Engineer: A tyrosine sits on a loop in the binding site of this target, a putative PIN family toxin component of a toxin-antitoxin system from Chloroflexota. The starting design is a 65-residue minibinder.

Target sequence: MTERLRAVFDTNVIVSAFLSRSPTSPTQELIDRWLADEFTLVVCTAIVDELIEKLVERGVARSEIETFVALLDAFAEWVDIQEAAVVRLIPDDADDDVVIACALAGKADFVVTYDPHFAPLSNSYQGVRITKALPFLWAVRRDQPPAAK

Starting design: MSKKERRVERKLKEMRRIAEEAGPPEEWTEEQYDEFSELGAQAADELPEAFPEAKELYAKYLDPQ

Modelled complex:
């Protein structure tokens, strides 16, 4: 069998899951499959702190935030990153640099993001693939790209 | 309207266009879903006040009941 996939989610992917009640949205399906133990979600404190701040600022109920943080505590793999290890790669967004640092520290296969600021890095950086939610979901499902149908 | 607000408004408008073109939720392709989700995520990321607007678009077009 192929090795278990490891991914870091940019905060905007997780925030997207809070926009939808639909079980068929790509980001909601990814959260469901993560909780079903189909892949490893890698996080660090800086990413989770940013996520909480964004959800609070956007009016998400405290109980929903606390529930999700508890799921991260229980099921995500936590890595520690040192400030000195964060490389300035992405113009205009230091938080994106932290996402890459987390992925390298956690030996993630993927960074999943909707942030166009990652465009200068093309589709990968140092063996980490940079992708949107749907292509990562295809990898988790072991699906072919859309042309396979 | 600021540049940021204008970018967000364009993203929300594009979300509506995608949803109207895609039709009923069961006819959406996964690519249409992902593009809709990407625009919503980007809009909400740029401006906190866009989060409820994006959420309303999800409810309007994709609410499963």
């Amino acid at each position: 069998m192929t090795e278990r996939l490891r991914a870091v989610f940019d905060t905007n992917v997780i925030v997207s899951a809070f926009l939808s009640r639909s079980p068929t949205s790509p980001t909601q399906e990814l959260i469901d499959r993560w909780l079903a133990d189909e892949f490893t979600l890698v996080v660090c404190t800086a990413i989770v702190d940013e996520l909480i701040e964004k959800l609070v600022e956007r009016g998400v109920a405290r109980s929903e935030i606390e529930t999700f943080v508890a799921l991260l505590d229980a099921f995500a793999e936590w890595v520690d990153i040192q400030e000195a290890a964060v490389v300035r790669l992405i113009p205009d967004d230091a938080d994106d640099d932290v996402v890459i640092a987390c992925a390298l520290a956690g030996k993630a296969d993927f960074v999943v993001t909707y942030d166009p600021h990652f465009a200068p890095l093309s589709n990968s950086y140092q063996g980490v693939r940079i992708t949107k939610a749907l292509p990562f979901l295809w990898a988790v499902r072991r699906d072919q790209p859309p042309a396979a149908k | 309207m600021s540049k940021k607000e204008r970018r967000v408004e364009r993203k929300l408008k594009e979300m509506r266009r995608i949803a109207e073109e895609a039709g009923p939720p069961e006819e959406w392709t996964e690519e249409q879903y992902d593009e809709f989700s990407e625009l919503g995520a980007q809009a909400a990321d740029e401006l906190p006040e866009a989060f409820p607007e994006a959420k309303e678009l999800y409810a309007k077009y994709l609410d499963p009941q």

Analyst: That tyrosine is the target's Y114. The binder's second helix runs past it, while its third helix lies against the target's L19 and R58. Every structure and outcome here is a computational prediction, with no assay behind it.

Engineer: Would D45E, in the second helix, be expected to raise or lower binding?

Analyst: Neither, most likely, so the starting sequence remains the working design. Both acids form a salt bridge with the target's K54 and a backbone hydrogen bond to its R58. Glutamate gives up contact with the target's N12, apparently at little cost.

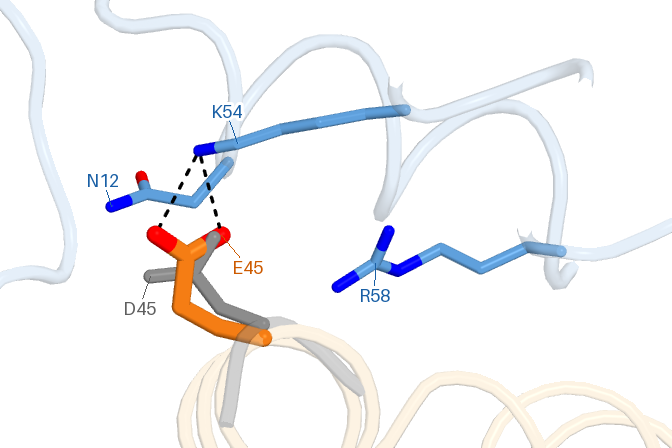
D45E near the target's N12, K54 and R58, with the old side chain gray, the new one orange and target residues blue. Throughout, dashed lines are the polar contacts of just the one model drawn; the text goes by what most predictions agree on, which may be fewer bonds.

Engineer: Is E38Q, in the same helix, a gain or a loss?

Analyst: A predicted wash, and it isn't kept. Glutamine still rests against the target's Y114 and K132, and a hydrogen bond replaces the salt bridge to K132. The charge seems dispensable here.

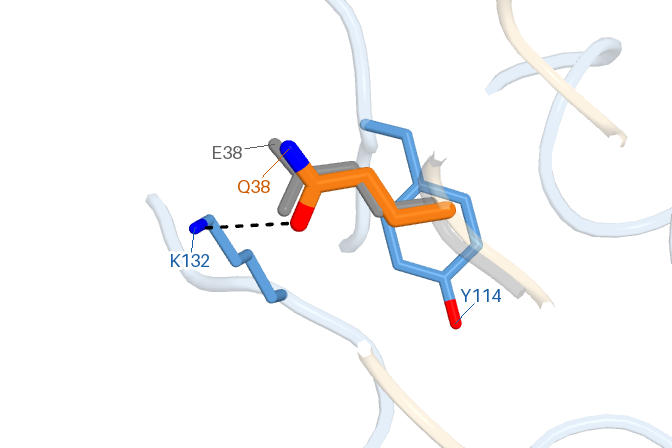
E38Q with the target's Y114 and K132.

Engineer: Could G40L, also in that helix, cost the binder some grip?

Analyst: Yes, the predicted grip loosens sharply. Glycine only grazes the target's L19, while leucine presses against it. But the binder's P48 loses the target's R58, and D45 loses N12 and trades its backbone bond to R58 for a salt bridge. The added bulk may disturb how the helix sits.

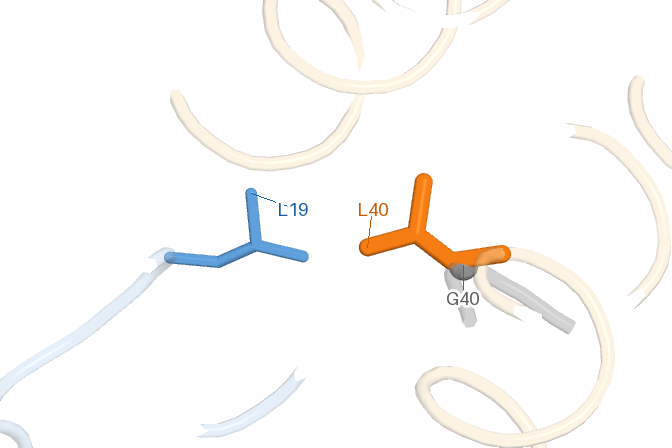
G40L beside the target's L19.

Engineer: Assess whether L47M, in the loop before the third helix, damages predicted binding.

Analyst: It doesn't; predicted binding is stable, and leucine stays. Either hydrophobic side chain merely brushes the target's R58, so little changes at the interface.

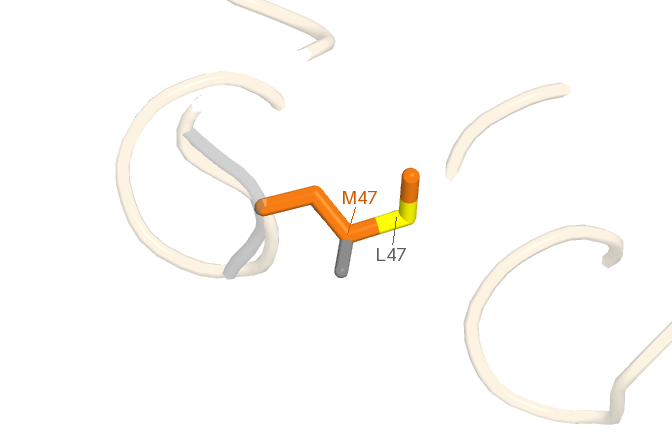
L47M, with no target residue close enough to be drawn.

Engineer: Would E30Q, early in the second helix, be expected to raise or lower binding?

Analyst: Lower it, by the prediction. Glutamate lies against the target's L134, hydrogen-bonds to W138 and forms a salt bridge with R141, despite the target's acidic E29 nearby. Glutamine keeps L134 and hydrogen-bonds to E29 and R141, but loses the W138 bond. The binder's D45 and P48 also shed contacts. The charge pairing seems worth more than relief from repulsion.

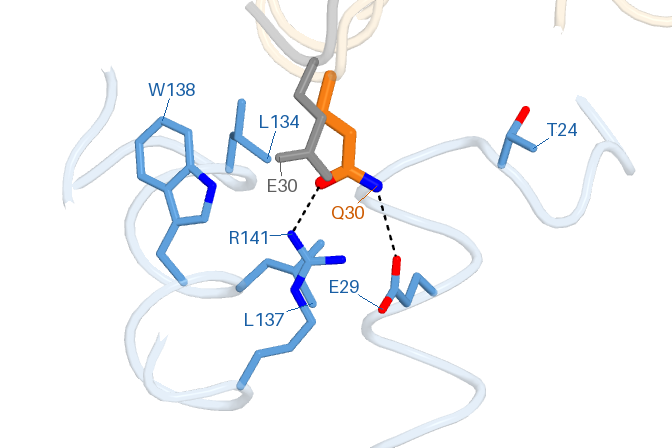
E30Q among the target's E29, L134, W138 and R141.

Engineer: Is P48A, at the start of the third helix, a gain or a loss?

Analyst: A large predicted loss. Proline nestles against the target's E57 and R58, whereas the alanine candidate has no reliable bound arrangement. The ring may provide both a close fit and a rigid start to the helix.

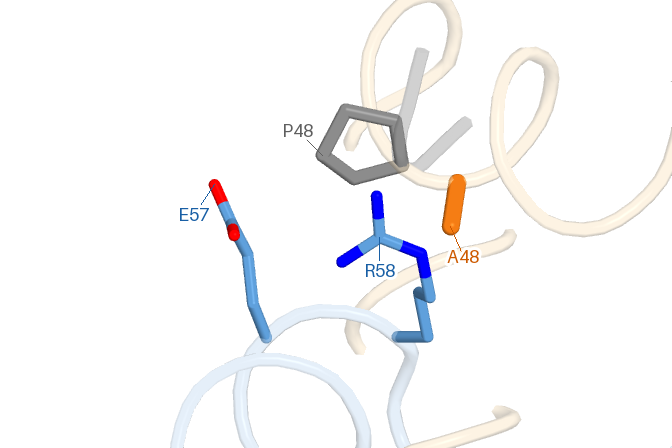
P48A laid onto the earlier design's pose, with the target's E57 and R58.

Engineer: Could A54F, further along the binder's third helix, weaken its hold?

Analyst: Yes, the modelled hold weakens. Alanine touches the target's L19, but phenylalanine finds no lasting contact. The binder's E30 also loses its bond to the target's W138, and D45 rearranges its contacts. The ring is probably too large for this spot.

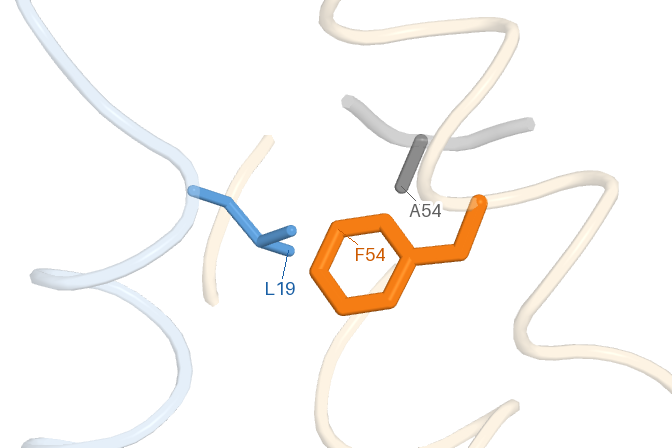
A54F beside the target's L19.

Engineer: Assess whether E31Q, in the second helix, harms modelled binding.

Analyst: It doesn't; binding is expected to hold steady, and the candidate is set aside. Glutamate skims the target's L134 and W138, and glutamine skims only L134. Such a peripheral charge appears to matter little.

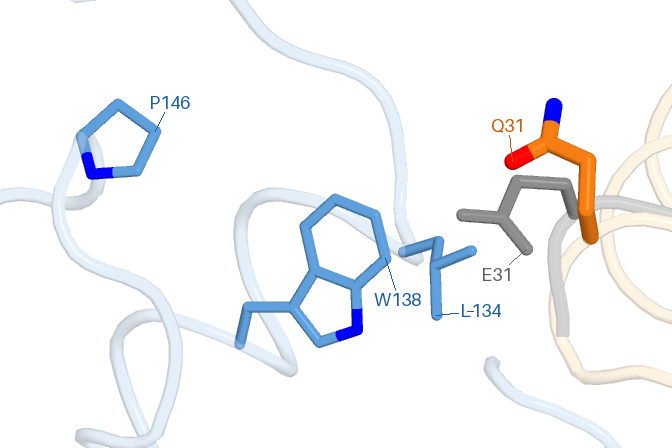
E31Q near the target's L134, W138 and P146.

Engineer: Would D34W, a turn further on, be predicted to raise or lower binding?

Analyst: Neither, by the prediction, so it isn't adopted. Aspartate touches the target's L134 and hydrogen-bonds to its backbone and to Y114. Tryptophan loses those bonds but lies against K132 and L134, and its broad surface may make up the difference.

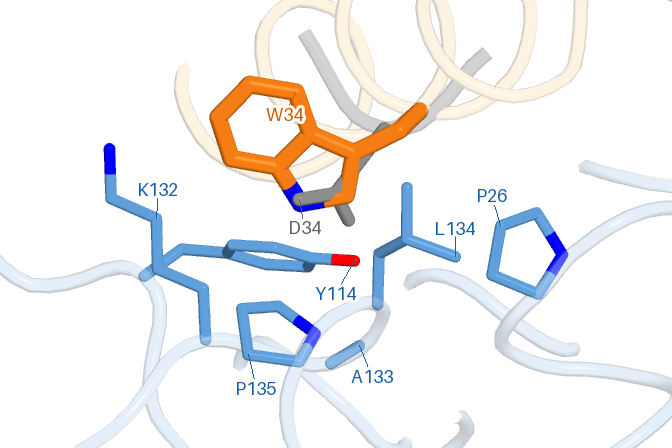
D34W with the target's Y114, K132 and L134.

Engineer: Is D34E a gain or a loss?

Analyst: A predicted gain, and this candidate becomes the working design. Glutamate retains aspartate's hydrogen bonds and its contact with the target's L134, and now also packs against Y114. The extra methylene seems to add contact without sacrificing polar pairing.

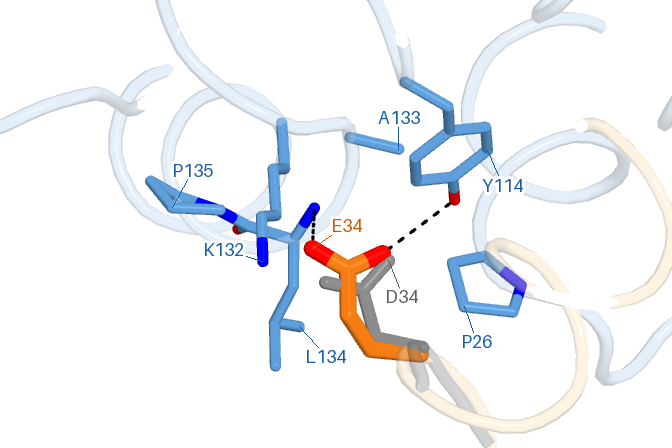
D34E with the target's Y114, K132 and L134.

Engineer: Could Y33K, next door, cost the binder some grip?

Analyst: No, the predicted grip tightens, and Y33K joins D34E in the working design. Tyrosine lies against the target's T24 and P26 and hydrogen-bonds to T24, while lysine hardly reaches either. The local contacts don't explain the gain. However, D63 in the binder's tail gains a hydrogen bond to the target's S20, so removing the ring may let the tail settle.

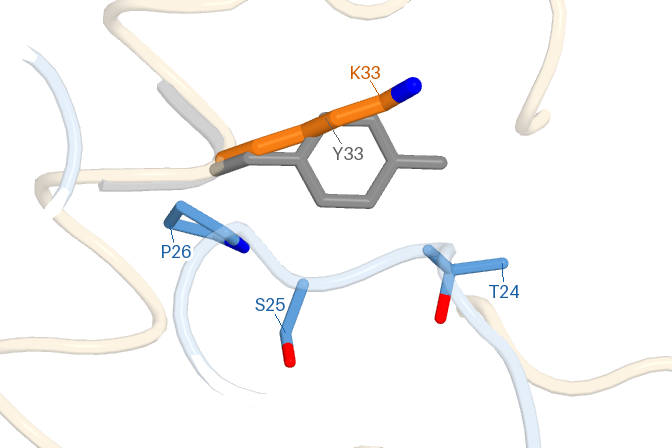
Y33K beside the target's T24, S25 and P26.

Engineer: Assess whether A41Q, in the second helix, damages computed binding.

Analyst: It does; predicted binding suffers badly. Alanine sits against the target's Y114, and with glutamine no dependable complex emerges. There is probably too little room for a longer, polar side chain.

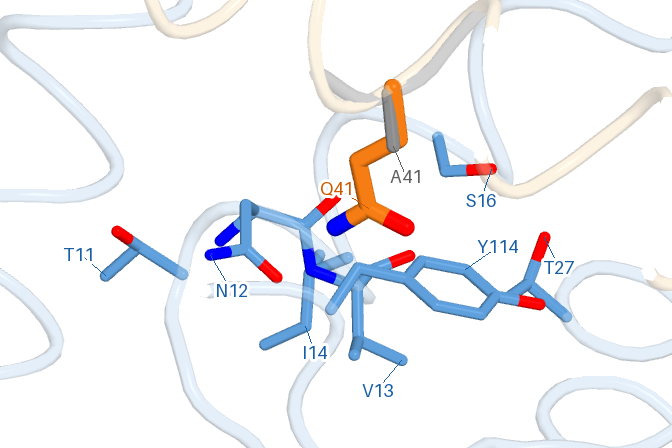
A41Q laid onto the earlier design's pose, with the target's N12, S16, T27 and Y114.

Engineer: Would K55E, in the third helix, be expected to raise or lower binding?

Analyst: Lower it greatly, as modelled. Lysine leans on the target's L19, and the glutamate candidate has no convincing placement. Lysine's longer hydrocarbon stem may suit the leucine better, but the contacts don't reveal whether the charge reversal matters.

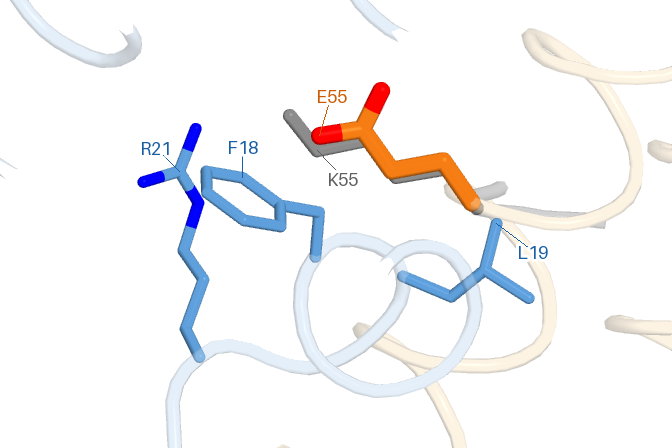
K55E laid onto the earlier design's pose, with the target's F18, L19 and R21.

Engineer: Is F51V, in the same helix, a gain or a loss?

Analyst: A heavy loss, as computed. Phenylalanine fills a largely hydrophobic patch formed by the target's V15, F18, L19, R58 and V60. Valine reaches only L19 and R58, presumably leaving a gap. Elsewhere the binder's D45, A54 and D63 lose contacts, and a new backbone bond from its L62 to the target's T24 doesn't compensate.

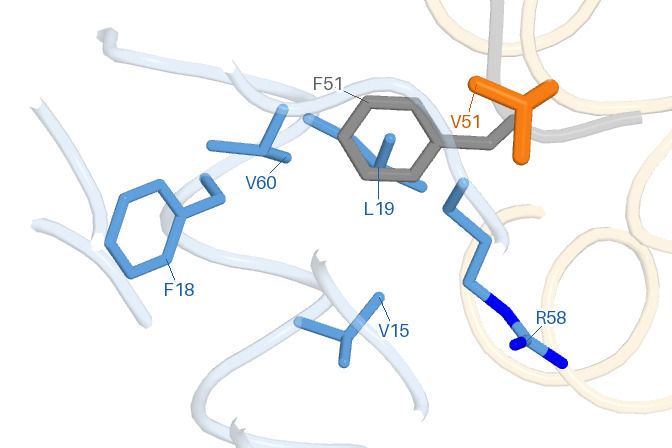
F51V with the target's V15, F18, L19, R58 and V60.

Engineer: Could E30K loosen the binder's grip?

Analyst: Yes, the modelled grip loosens greatly. Glutamate's contacts with the target's L134, W138 and R141 vanish, plausibly because lysine and R141 repel each other. The binder's E34 also loses its hydrogen bonds, though A44 and L62 pick up contacts elsewhere.

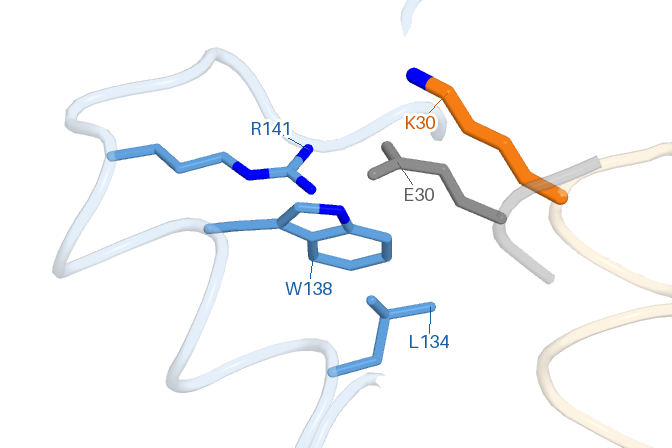
E30K with the target's L134, W138 and R141.

Engineer: Assess whether E30D is expected to impair binding.

Analyst: It isn't; predicted binding is about the same, and glutamate stays. Aspartate preserves the contacts with the target's L134, W138 and R141, though it lies near the target's acidic D143. The binder's K33 moves snugly against the target's T24 and P26. With glutamine and lysine both faring worse, negative charge seems more important here than length.

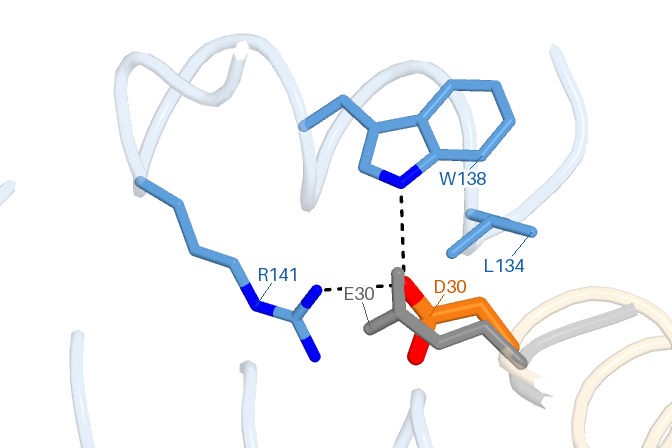
E30D with the target's L134, W138 and R141.

Engineer: Would P48Y be predicted to raise or lower binding?

Analyst: Lower it steeply, as computed. Proline's fit against the target's E57 and R58 gives way to an uncertain placement of the binder. Since alanine does likewise, proline's particular shape or backbone constraint probably matters more than size alone.

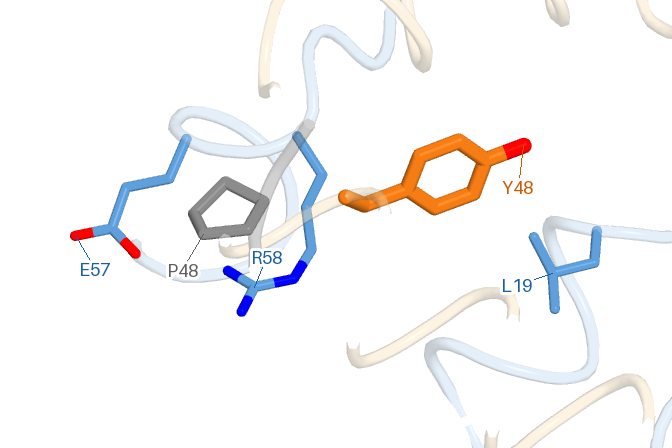
P48Y laid onto the earlier design's pose, with the target's L19, E57 and R58.

Engineer: Is K33F a gain or a loss?

Analyst: A predicted loss. Phenylalanine packs against the target's T24 and P26, which lysine only grazes, but the binder's D63 loses its bond to the target's S20. That bond is also absent with tyrosine, suggesting that a ring here gains local contact at the tail's expense.

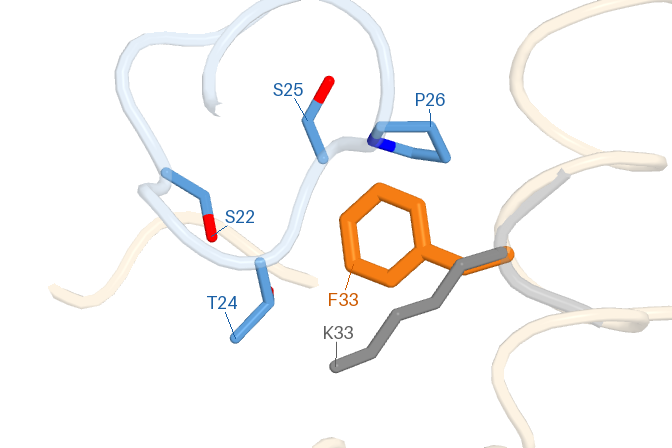
K33F with the target's S22, T24, S25 and P26.

Engineer: Could E34A cost the binder some of its hold?

Analyst: Yes, the predicted hold weakens severely. Alanine still touches the target's L134, but loses the bond to its backbone and all contact with Y114. The binder shifts, and its D63 lets go of the target's S20. Alanine offers neither the acids' hydrogen bonds nor tryptophan's surface, which may explain the drop.

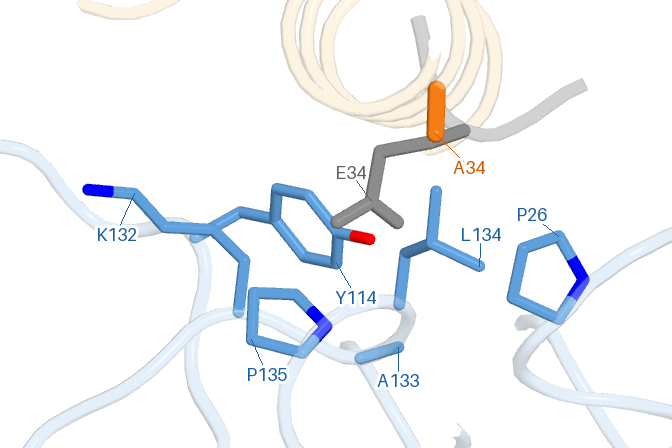
E34A with the target's Y114, K132 and L134.

Engineer: Which design comes out best overall?

Analyst: The one carrying Y33K/D34E. It is predicted to bind far better than the start, with a confidently modelled interface.

Final design: MSKKERRVERKLKEMRRIAEEAGPPEEWTEEQKEEFSELGAQAADELPEAFPEAKELYAKYLDPQ

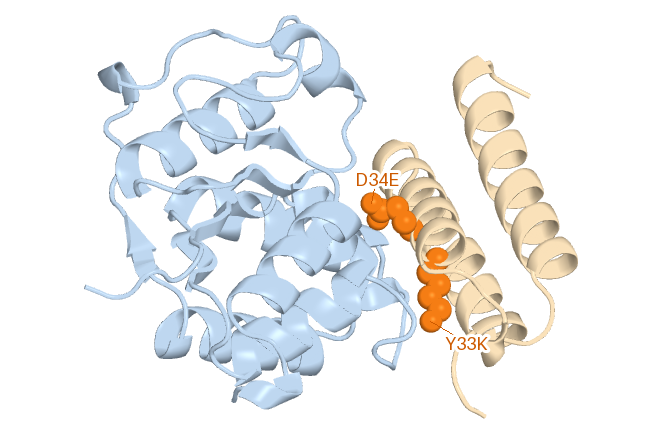
The final complex, with the target pale blue, the binder pale orange and the side chains that differ from the start as orange spheres.

Engineer: What does this target want from a binder?

Analyst: Along the binder's second helix, the predictions favor an acid at 30, facing the target's W138 and R141, and glutamate at 34, spanning Y114 and the L134 backbone. They favor lysine over an aromatic ring at 33, and small residues at 40 and 41. Position 38, against the target's Y114 and K132, accepts glutamate or glutamine, while 45 takes either acid opposite the target's K54.

In the third helix, they favor proline at 48 against the target's E57 and R58, phenylalanine at 51 in the hydrophobic patch, and alanine at 54 and lysine at 55 against L19. In the final model, the binder's S37 also hydrogen-bonds to the target's S16 and Y114, and its D63 to S20 and T24, though no candidate changes either residue.

The changes to avoid, on these predictions, are added bulk at binder positions 40, 41 and 54, a smaller side chain at 51, alanine at 34, replacement of the proline at 48, loss of the negative charge at 30, and glutamate at 55.